# Editing a nanobody against a bacterial NADAR domain

The target is a NADAR domain-containing protein from Gammaproteobacteria, and the sequence used may represent just one domain of it.

Target sequence: MPLFPPDNDTAMYFSMDDPNQLVSRLANFPFLLDDEVWQSVEHYYQANKFIKPNYQTKIRLAVTSERARKLGQTWLQRKRPDFKQVRATLMTRAVYTQCRTHAELAERLLATGEQDLVESSQYDYFWGCGRDRRGHNQFGQVLMNVRAKLNSERSEAV

The starting binder was a nanobody (VHH) of 126 residues: QVQLVESGGGLVQPGGSLRLSCAASGSIASFRITGWYRQAPGKQRELVAHIIGNVITKYADSVKGRFTISRDNAKNTVYLQMNSLKPEDTAVYYCNERRETLRPSDPFGFDVYDSWGQGTQVTVSS

Predicted starting complex, target first:
Amino acid sequence: MPLFPPDNDTAMYFSMDDPNQLVSRLANFPFLLDDEVWQSVEHYYQANKFIKPNYQTKIRLAVTSERARKLGQTWLQRKRPDFKQVRATLMTRAVYTQCRTHAELAERLLATGEQDLVESSQYDYFWGCGRDRRGHNQFGQVLMNVRAKLNSERSEAV
Amino acid sequence: QVQLVESGGGLVQPGGSLRLSCAASGSIASFRITGWYRQAPGKQRELVAHIIGNVITKYADSVKGRFTISRDNAKNTVYLQMNSLKPEDTAVYYCNERRETLRPSDPFGFDVYDSWGQGTQVTVSS
């Protein structure tokens, strides 16, 4: 990874926290996953940080995505020991399932064609590109992986 | 294994109403994705409406505004209220329960199992 990556003027920059852009972690597009209904990707992601079912349920039933996020930031509950290894998979499952459930979201994502998708968070170096664009952009990668899967499914249907 | 039993079909005049019921019994612990499909003579079976977890509903364009799907968890029953019926609604209506199980190592892999009822005839005729 270069220290100073070049400008990418063909990339689409977006915010994973803006419910009006592409596919947001916070947007209230409910979906069924793991035998439960989840109000948003964020509810699913935050609940799956933790081991105890009662705390997972508290997060699942949070009134808003923002509340679910706050509950997921606690120091007082034991997190699953493998969370860092599985978090990208968990995010991918949730985003894909949400897009399968809501055609509007699938169409937003497919409309980006083959553009690189870059999550523009200044402070999130795992999910976003960070202030200096040295972040791993894993949410952008999740969206591009889900986009590729959706394209494959549509080509097979034709 | 789940058993699905439809009821409420029949003969009705255009503009009339019917309420279909789908009662579930057997070994399934919960309904996750439940819906109604219909098949007119010489046509393929098509989705009419489905309900996911009592929260998410989806309707075919041809029935939006006229049909309402709902679920009574206490009775393990899904209903289809059909209003303003038209001759083109004539079909055998089938209840379906779909179970999707995510494969542990593949974020895109689902195993899908469908259970179907025997169908109930709806005839809309002058």

The binding site had two parts. One was a stretch of strand and loop from Pro30 to Val37, mixing hydrophobic and acidic side chains. The other was a mostly helical surface made of residues between Thr89 and His102 and between Asn145 and Glu153. The nanobody's CDR1 and CDR2 loops lay mainly against the first part, while its long CDR3 reached across the second.

All structures and binding effects described here were computed, so however plausible they look, they remain unmeasured predictions. Residues are numbered sequentially along each chain, without an antibody numbering scheme. Every edit was made in the binder, and each variant was built on and compared with the current lead, the best design up to that point.

## 1. Ile56Leu

Ile56Leu, in CDR2, weakened predicted binding. The original isoleucine rested against the target's Pro30, Phe31 and Thr101, but the leucine variant gave no reliable model of the complex, so its contacts could not be compared. The two side chains are equal in size but branch at different carbons, which may matter in a close fit. The starting design remained the current lead.

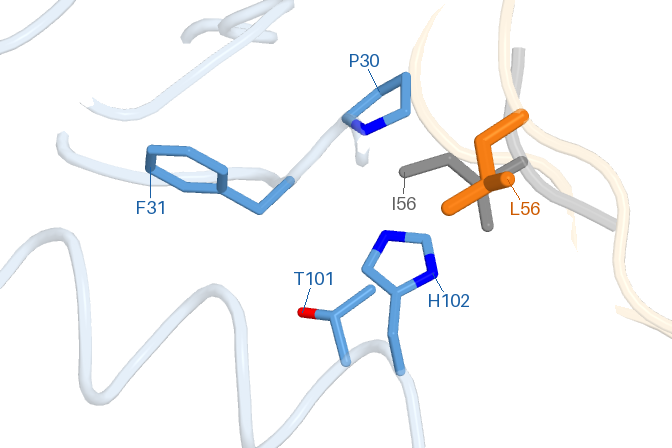
Ile56Leu near the target's Pro30, Phe31, Thr101 and His102, with the old side chain in gray, the new one in orange and target residues in blue. Each close-up shows one of several predicted models, with close polar atoms joined by dashes; some don't hold up in repeat predictions, and the text doesn't count them.

## 2. Leu102Phe

With Leu102Phe in CDR3, predicted binding became much stronger. Leucine had packed against the target's Leu33 and Arg93, and phenylalanine kept both contacts while also reaching Tyr96. The larger, flat ring probably filled the space between these residues more completely.

Elsewhere, the binder's Asp106 gained a backbone hydrogen bond to the target's Arg93. The binder's Ile56 lost contact with the target's Phe31, as did its Pro107 with Arg93. This variant became the current lead.

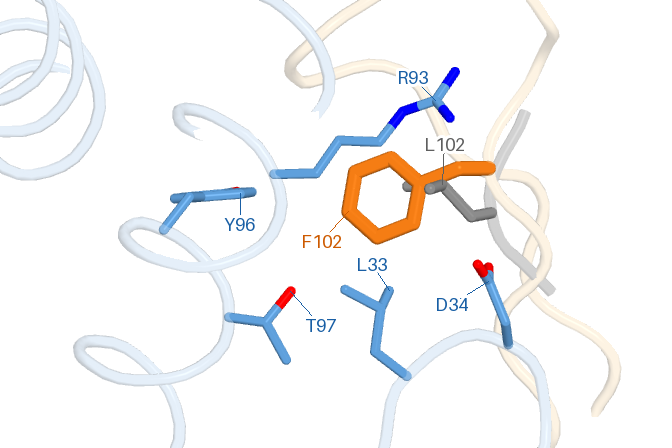
Leu102Phe among the target's Leu33, Asp34, Arg93, Tyr96 and Thr97.

## 3. Thr34Met/Ser105Asn

Thr34Met/Ser105Asn left predicted binding essentially unchanged. Position 34, in CDR1, made no lasting contact with the target as either threonine or methionine. In CDR3, Ser105 had only grazed the target's Thr89 and Arg93, and asparagine grazed Arg93 alone. Neither position appeared to contribute much to the interface, and the pair was not kept.

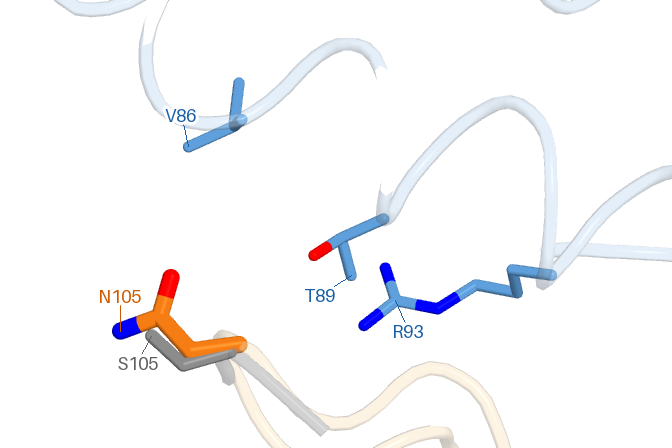
Ser105Asn beside the target's Val86, Thr89 and Arg93.

## 4. Asp106Ile

The CDR3 edit Asp106Ile made predicted binding much weaker. The backbone hydrogen bond to the target's Arg93 gave way to a glancing contact, and the neighbouring binder residue Pro107 came away from the target's Thr89 and Thr92.

A side chain can influence a backbone bond by changing the shapes a loop prefers. Isoleucine branches close to the main chain and may have disfavoured the turn that laid this segment against the helix. Asp106 stayed in the current lead.

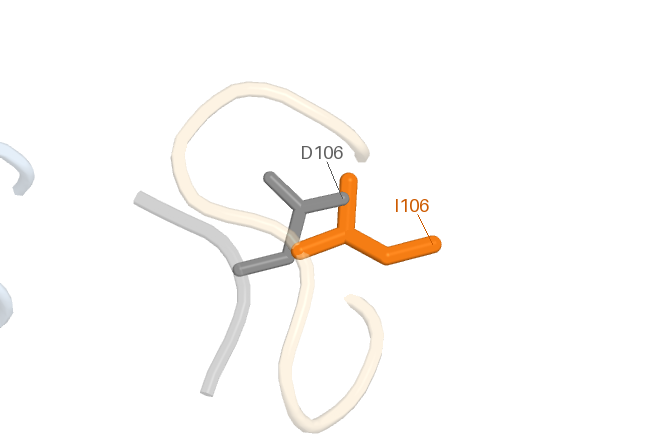
Asp106Ile, with no target residue near enough to be drawn.

## 5. Ile56Leu/Pro104Leu

Predicted binding was weaker for Ile56Leu/Pro104Leu. At position 56, leucine retained contact with the target's Pro30 but exchanged Thr101 for His102. In CDR3, Pro104 had only brushed the target's Arg93, whereas leucine formed a backbone hydrogen bond to it. The binder's Asp106 lost its own bond to Arg93, however, so one bond effectively replaced another.

The result agreed with the earlier setback for Ile56Leu, although the effect of Pro104Leu could not be separated out. Neither edit was carried forward.

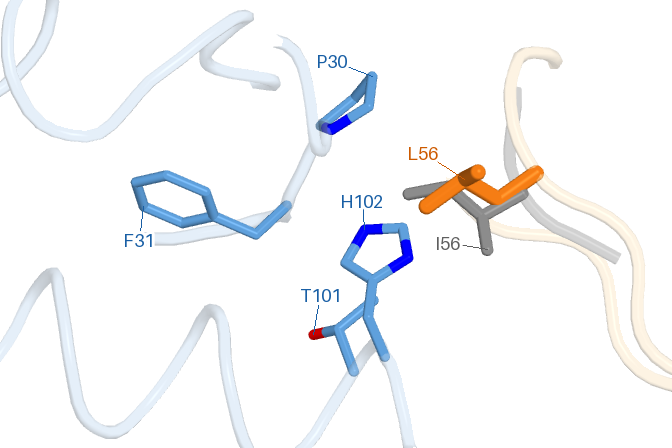
Ile56Leu alongside the target's Pro30, Phe31, Thr101 and His102.

## 6. Phe31Lys/Ile33Thr

Two CDR1 edits, Phe31Lys/Ile33Thr, together strengthened predicted binding. The binder's Phe31 had made no consistent target contact, but lysine lay against the target's Glu36 and formed a salt bridge with it. A long, positively charged side chain is a natural partner for this acidic edge.

The smaller threonine at position 33 kept only a trace of isoleucine's contact with the target's Leu32, and the binder's Ile56 lost its packing against Pro30 and Thr101. The salt bridge plausibly outweighed these losses, though this variant alone could not establish that. Both edits entered the current lead.

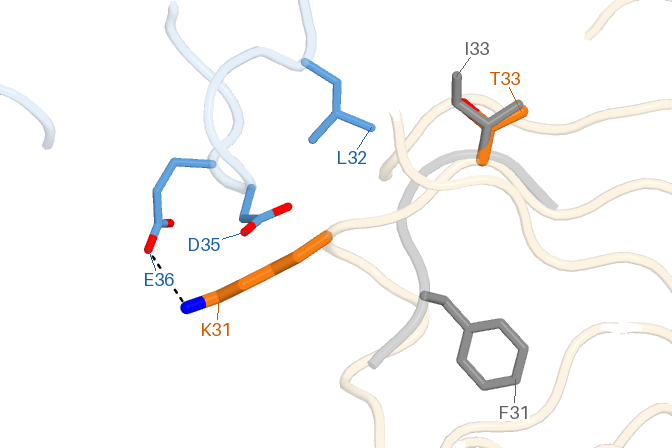
Phe31Lys/Ile33Thr near the target's Leu32, Asp35 and Glu36, with the old binder superimposed on the new pose.

## 7. Ser105Asn/Asp106His/Phe110Arg

Ser105Asn/Asp106His/Phe110Arg, all in CDR3, gave stronger predicted binding. Asn105 skimmed the target's Thr89 and Arg93 just as serine had, and His106 preserved the backbone hydrogen bond to Arg93. The binder's Ile56 also regained contact with the target's Thr101.

The clearest change was at position 110. Phenylalanine had packed against the target's Arg100, while arginine packed against Tyr96 and hydrogen bonded to it. This put a positive charge near the target's Arg100, normally an unfavourable arrangement, but the variant as a whole tolerated it. No single edit could be credited, and all three were carried into the current lead.

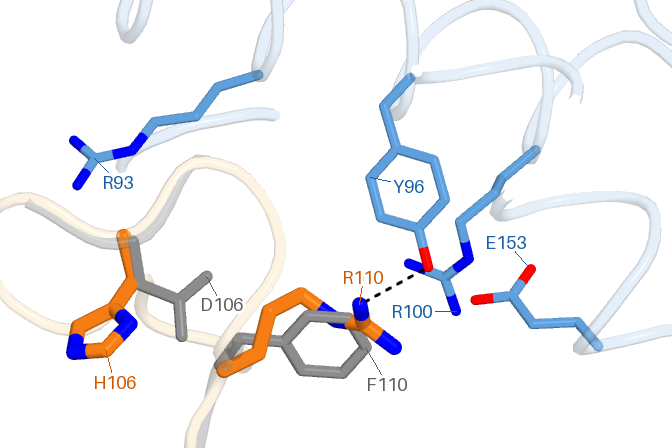
Asp106His and Phe110Arg with the target's Arg93, Tyr96, Arg100 and Glu153.

## 8. Arg99Tyr/His106Asp

Combining Arg99Tyr/His106Asp in CDR3 weakened predicted binding. The binder's Arg99 had formed a salt bridge with the target's Asp35, and tyrosine could rest against that residue but offered no opposite charge. Asp106 made only faint contact with the target's Thr89 and Arg93, without the backbone hydrogen bond, while the binder's Pro107 picked up contact with Thr89.

Aspartate had supported that bond in earlier designs, so the bond evidently depended on its surroundings too. Either loss could have contributed, and the current lead was retained.

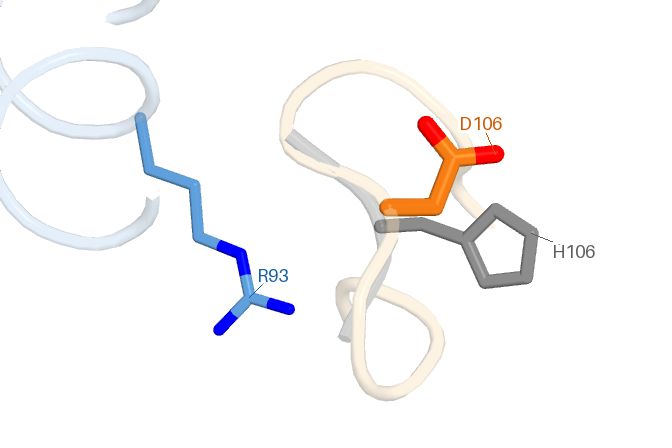
His106Asp next to the target's Arg93.

## 9. Lys31Phe

Lys31Phe restored the starting residue in CDR1, and predicted binding was weaker. Lysine had packed against the target's Asp35 and Glu36 and formed a salt bridge with Glu36. Phenylalanine contacted Val37 instead.

This single edit isolated the value of Lys31 in the current lead. Charge pairing with the acidic edge apparently counted for more than a hydrophobic contact beside it, and the lysine stayed.

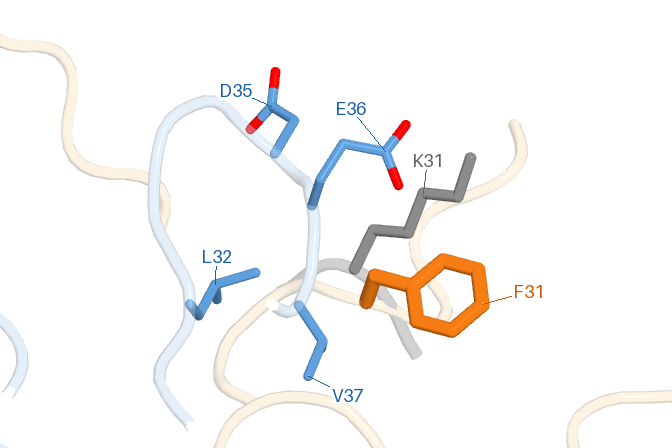
Lys31Phe with the target's Leu32, Asp35, Glu36 and Val37.

## 10. Lys31Phe/Arg110Phe

The double reversion Lys31Phe/Arg110Phe produced weaker predicted binding. The binder's Phe31 again traded the Glu36 salt bridge for contact with the target's Val37, and the binder's Arg32 lost its salt bridge to Asp35. Phe110 packed against the target's Tyr96 and Arg100, removing the close approach of like charges but also the hydrogen bond to Tyr96.

Since Lys31Phe was unfavourable by itself, this variant said little about which residue was preferable at 110. Both reversions were discarded.

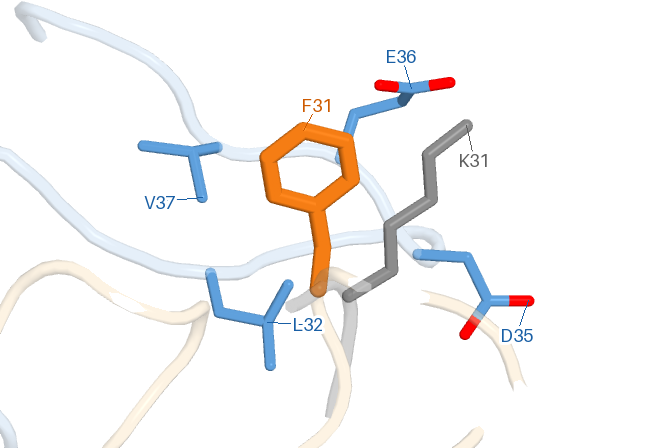
Lys31Phe facing the target's Leu32, Asp35, Glu36 and Val37.

## 11. Phe102Glu/Arg110Ser

For Phe102Glu/Arg110Ser, predicted binding was much weaker. In the current lead, Phe102 lay against the target's Leu33, Arg93 and Tyr96, and Arg110 also engaged Tyr96. The variant could not be placed on the target with confidence, so any explanation rested on chemistry alone.

Glutamate would put a charge where a hydrophobic ring had fitted, and serine would probably be too short to replace arginine's contacts. Their separate costs were unknown, and neither was kept.

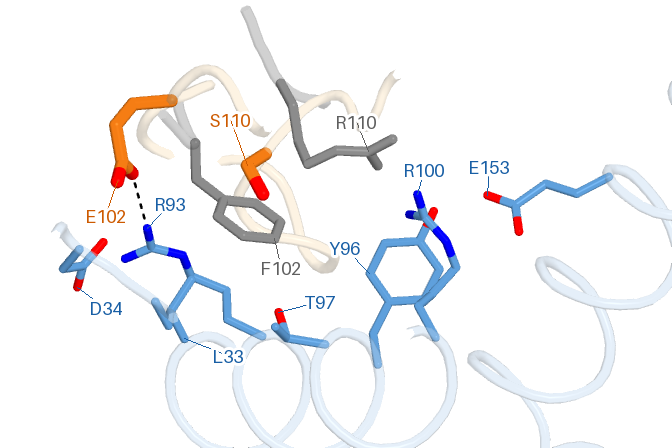
Phe102Glu/Arg110Ser near the target's Leu33, Asp34, Arg93, Tyr96, Thr97, Arg100 and Glu153.

## 12. Arg32Leu

Arg32Leu, in CDR1, led to weaker predicted binding. Arginine had formed a salt bridge with the target's Asp35, whereas leucine made only marginal contact with the target's Leu32. The shorter, uncharged side chain seemed to give up an electrostatic interaction without gaining useful packing. The current lead kept its arginine.

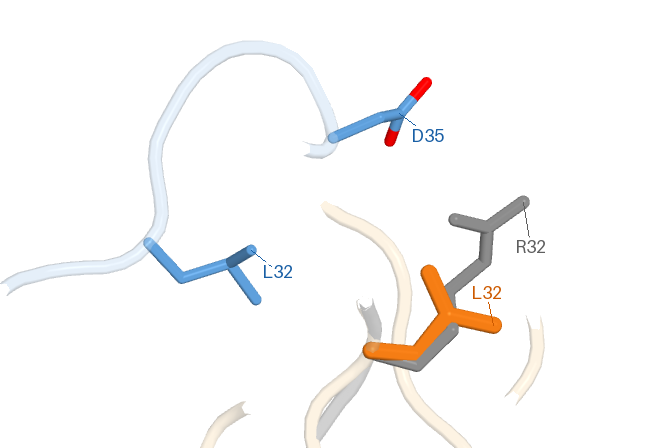
The binder's Arg32Leu beside the target's Leu32 and Asp35.

## 13. Arg99Gln

After Arg99Gln, predicted binding was much weaker. The salt bridge to the target's Asp35 disappeared, and glutamine scarcely reached that residue. Glutamine can donate hydrogen bonds, but it lacks arginine's charge and length.

Both neutral replacements at position 99 had now appeared in unfavourable variants, suggesting a preference for positive charge. The binder's Arg32 shared the same partner in the current lead, yet evidently could not substitute for Arg99. The edit was dropped.

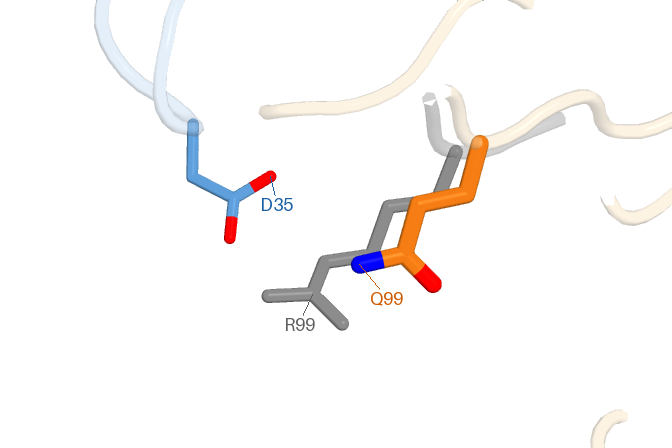
Arg99Gln opposite the target's Asp35.

## 14. Lys31Arg/Glu100Asp/Phe102Asn

The variant Lys31Arg/Glu100Asp/Phe102Asn showed much weaker predicted binding. Arg31 packed against the target's Asp35 and hydrogen bonded to its backbone, but did not reproduce lysine's salt bridge to Glu36. The binder's Glu100 had paired with the target's Arg100, while the shorter aspartate held no stable target contact. Asn102 kept contact with the target's Leu33 but lost Arg93 and Tyr96.

The disturbance spread further. The binder's Arg32 and Arg99 both lost their salt bridges to Asp35, its Ile56 left Thr101, and its Arg98 came close to the like-charged target Arg100, although its Pro107 gained contact with Thr89. Two of the edits conserved charge yet failed to conserve their salt bridges, but the decline could not be assigned to any one of the three. The current lead stood.

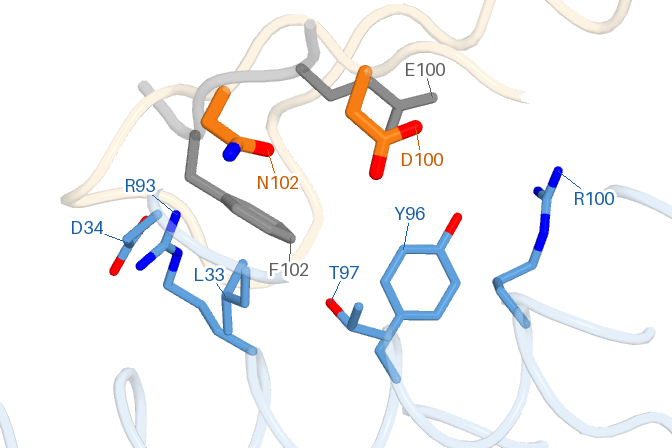
Glu100Asp and Phe102Asn among the target's Leu33, Asp34, Arg93, Tyr96, Thr97 and Arg100.

## 15. Glu100Tyr

Glu100Tyr, in CDR3, weakened predicted binding. The salt bridge to the target's Arg100 was lost, and tyrosine found no persistent contact in its place. The binder's Arg110 also lost its hydrogen bond to the target's Tyr96.

Glutamate may have served two purposes, pairing with the target's arginine and easing its repulsion of the binder's Arg110. As aspartate had also failed to form the bridge, reach probably mattered along with charge. Glu100 was retained.

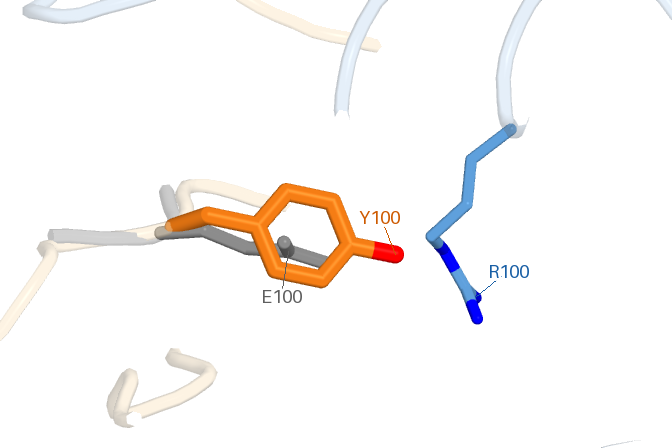
The binder's Glu100Tyr near the target's Arg100.

## 16. Asn105Ser/Phe108Trp

With Asn105Ser/Phe108Trp in CDR3, predicted binding was weaker. Position 105 made the same light contact with the target's Thr89 and Arg93 as before. Tryptophan packed against the same target residues as Phe108, namely Thr92, Tyr96, Asn145, Val146 and Lys149, and the binder's Pro107 gained contact with Thr89.

The contacts did not explain the decline. The larger ring may have fitted less comfortably between the helices, but it was never tested alone. Neither edit was adopted.

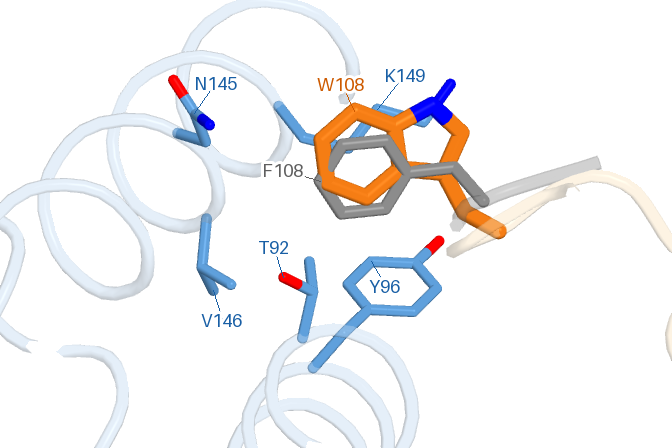
Phe108Trp among the target's Thr92, Tyr96, Asn145, Val146 and Lys149.

## The final design

The best design overall was variant 7, which carried Phe31Lys/Ile33Thr/Leu102Phe/Ser105Asn/Asp106His/Phe110Arg relative to the start. Its predicted binding was much stronger than that of the starting nanobody, and its interface was modelled with confidence.

Final sequence: QVQLVESGGGLVQPGGSLRLSCAASGSIASKRTTGWYRQAPGKQRELVAHIIGNVITKYADSVKGRFTISRDNAKNTVYLQMNSLKPEDTAVYYCNERRETFRPNHPFGRDVYDSWGQGTQVTVSS

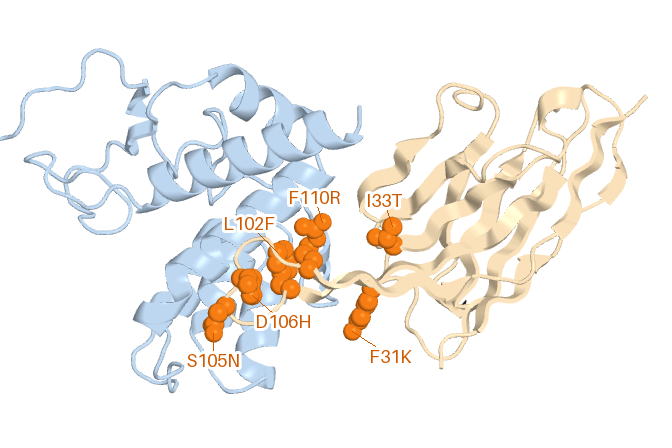
The whole final complex, with the target in pale blue, the binder in pale orange and side chains that differ from the start as orange spheres.

## What this target wants from a binder

The predictions favoured long, positively charged side chains facing the target's acidic edge: binder Lys31 against Glu36, and binder Arg32 and Arg99 against Asp35. Opposite the target's Arg100, they favoured glutamate at binder position 100. Replacing any of these four alone with an uncharged residue weakened predicted binding, most sharply with Arg99Gln.

On the helical surface, they favoured phenylalanine at binder position 102, bridging the target's Leu33, Arg93 and Tyr96, and keeping Phe108 between the helices. The leading design also held Arg93 through backbone hydrogen bonds from binder Arg103 and His106, and engaged Tyr96 through Arg110, although the individual benefits of His106 and Arg110 were not established. In CDR2, Ile52, Val55 and Ile56 added packing against the target's Leu32, Val37 and Thr101, respectively.

The predictions argued against isoleucine at binder position 106 and leucine at 56. Less firmly, because they were tried only in combinations, they discouraged polar or charged residues at 102, aspartate at 100 and tryptophan at 108. Overall, they favoured a binder that matches charges on both sides of the site and keeps closely fitting aromatic rings against the target's Tyr96.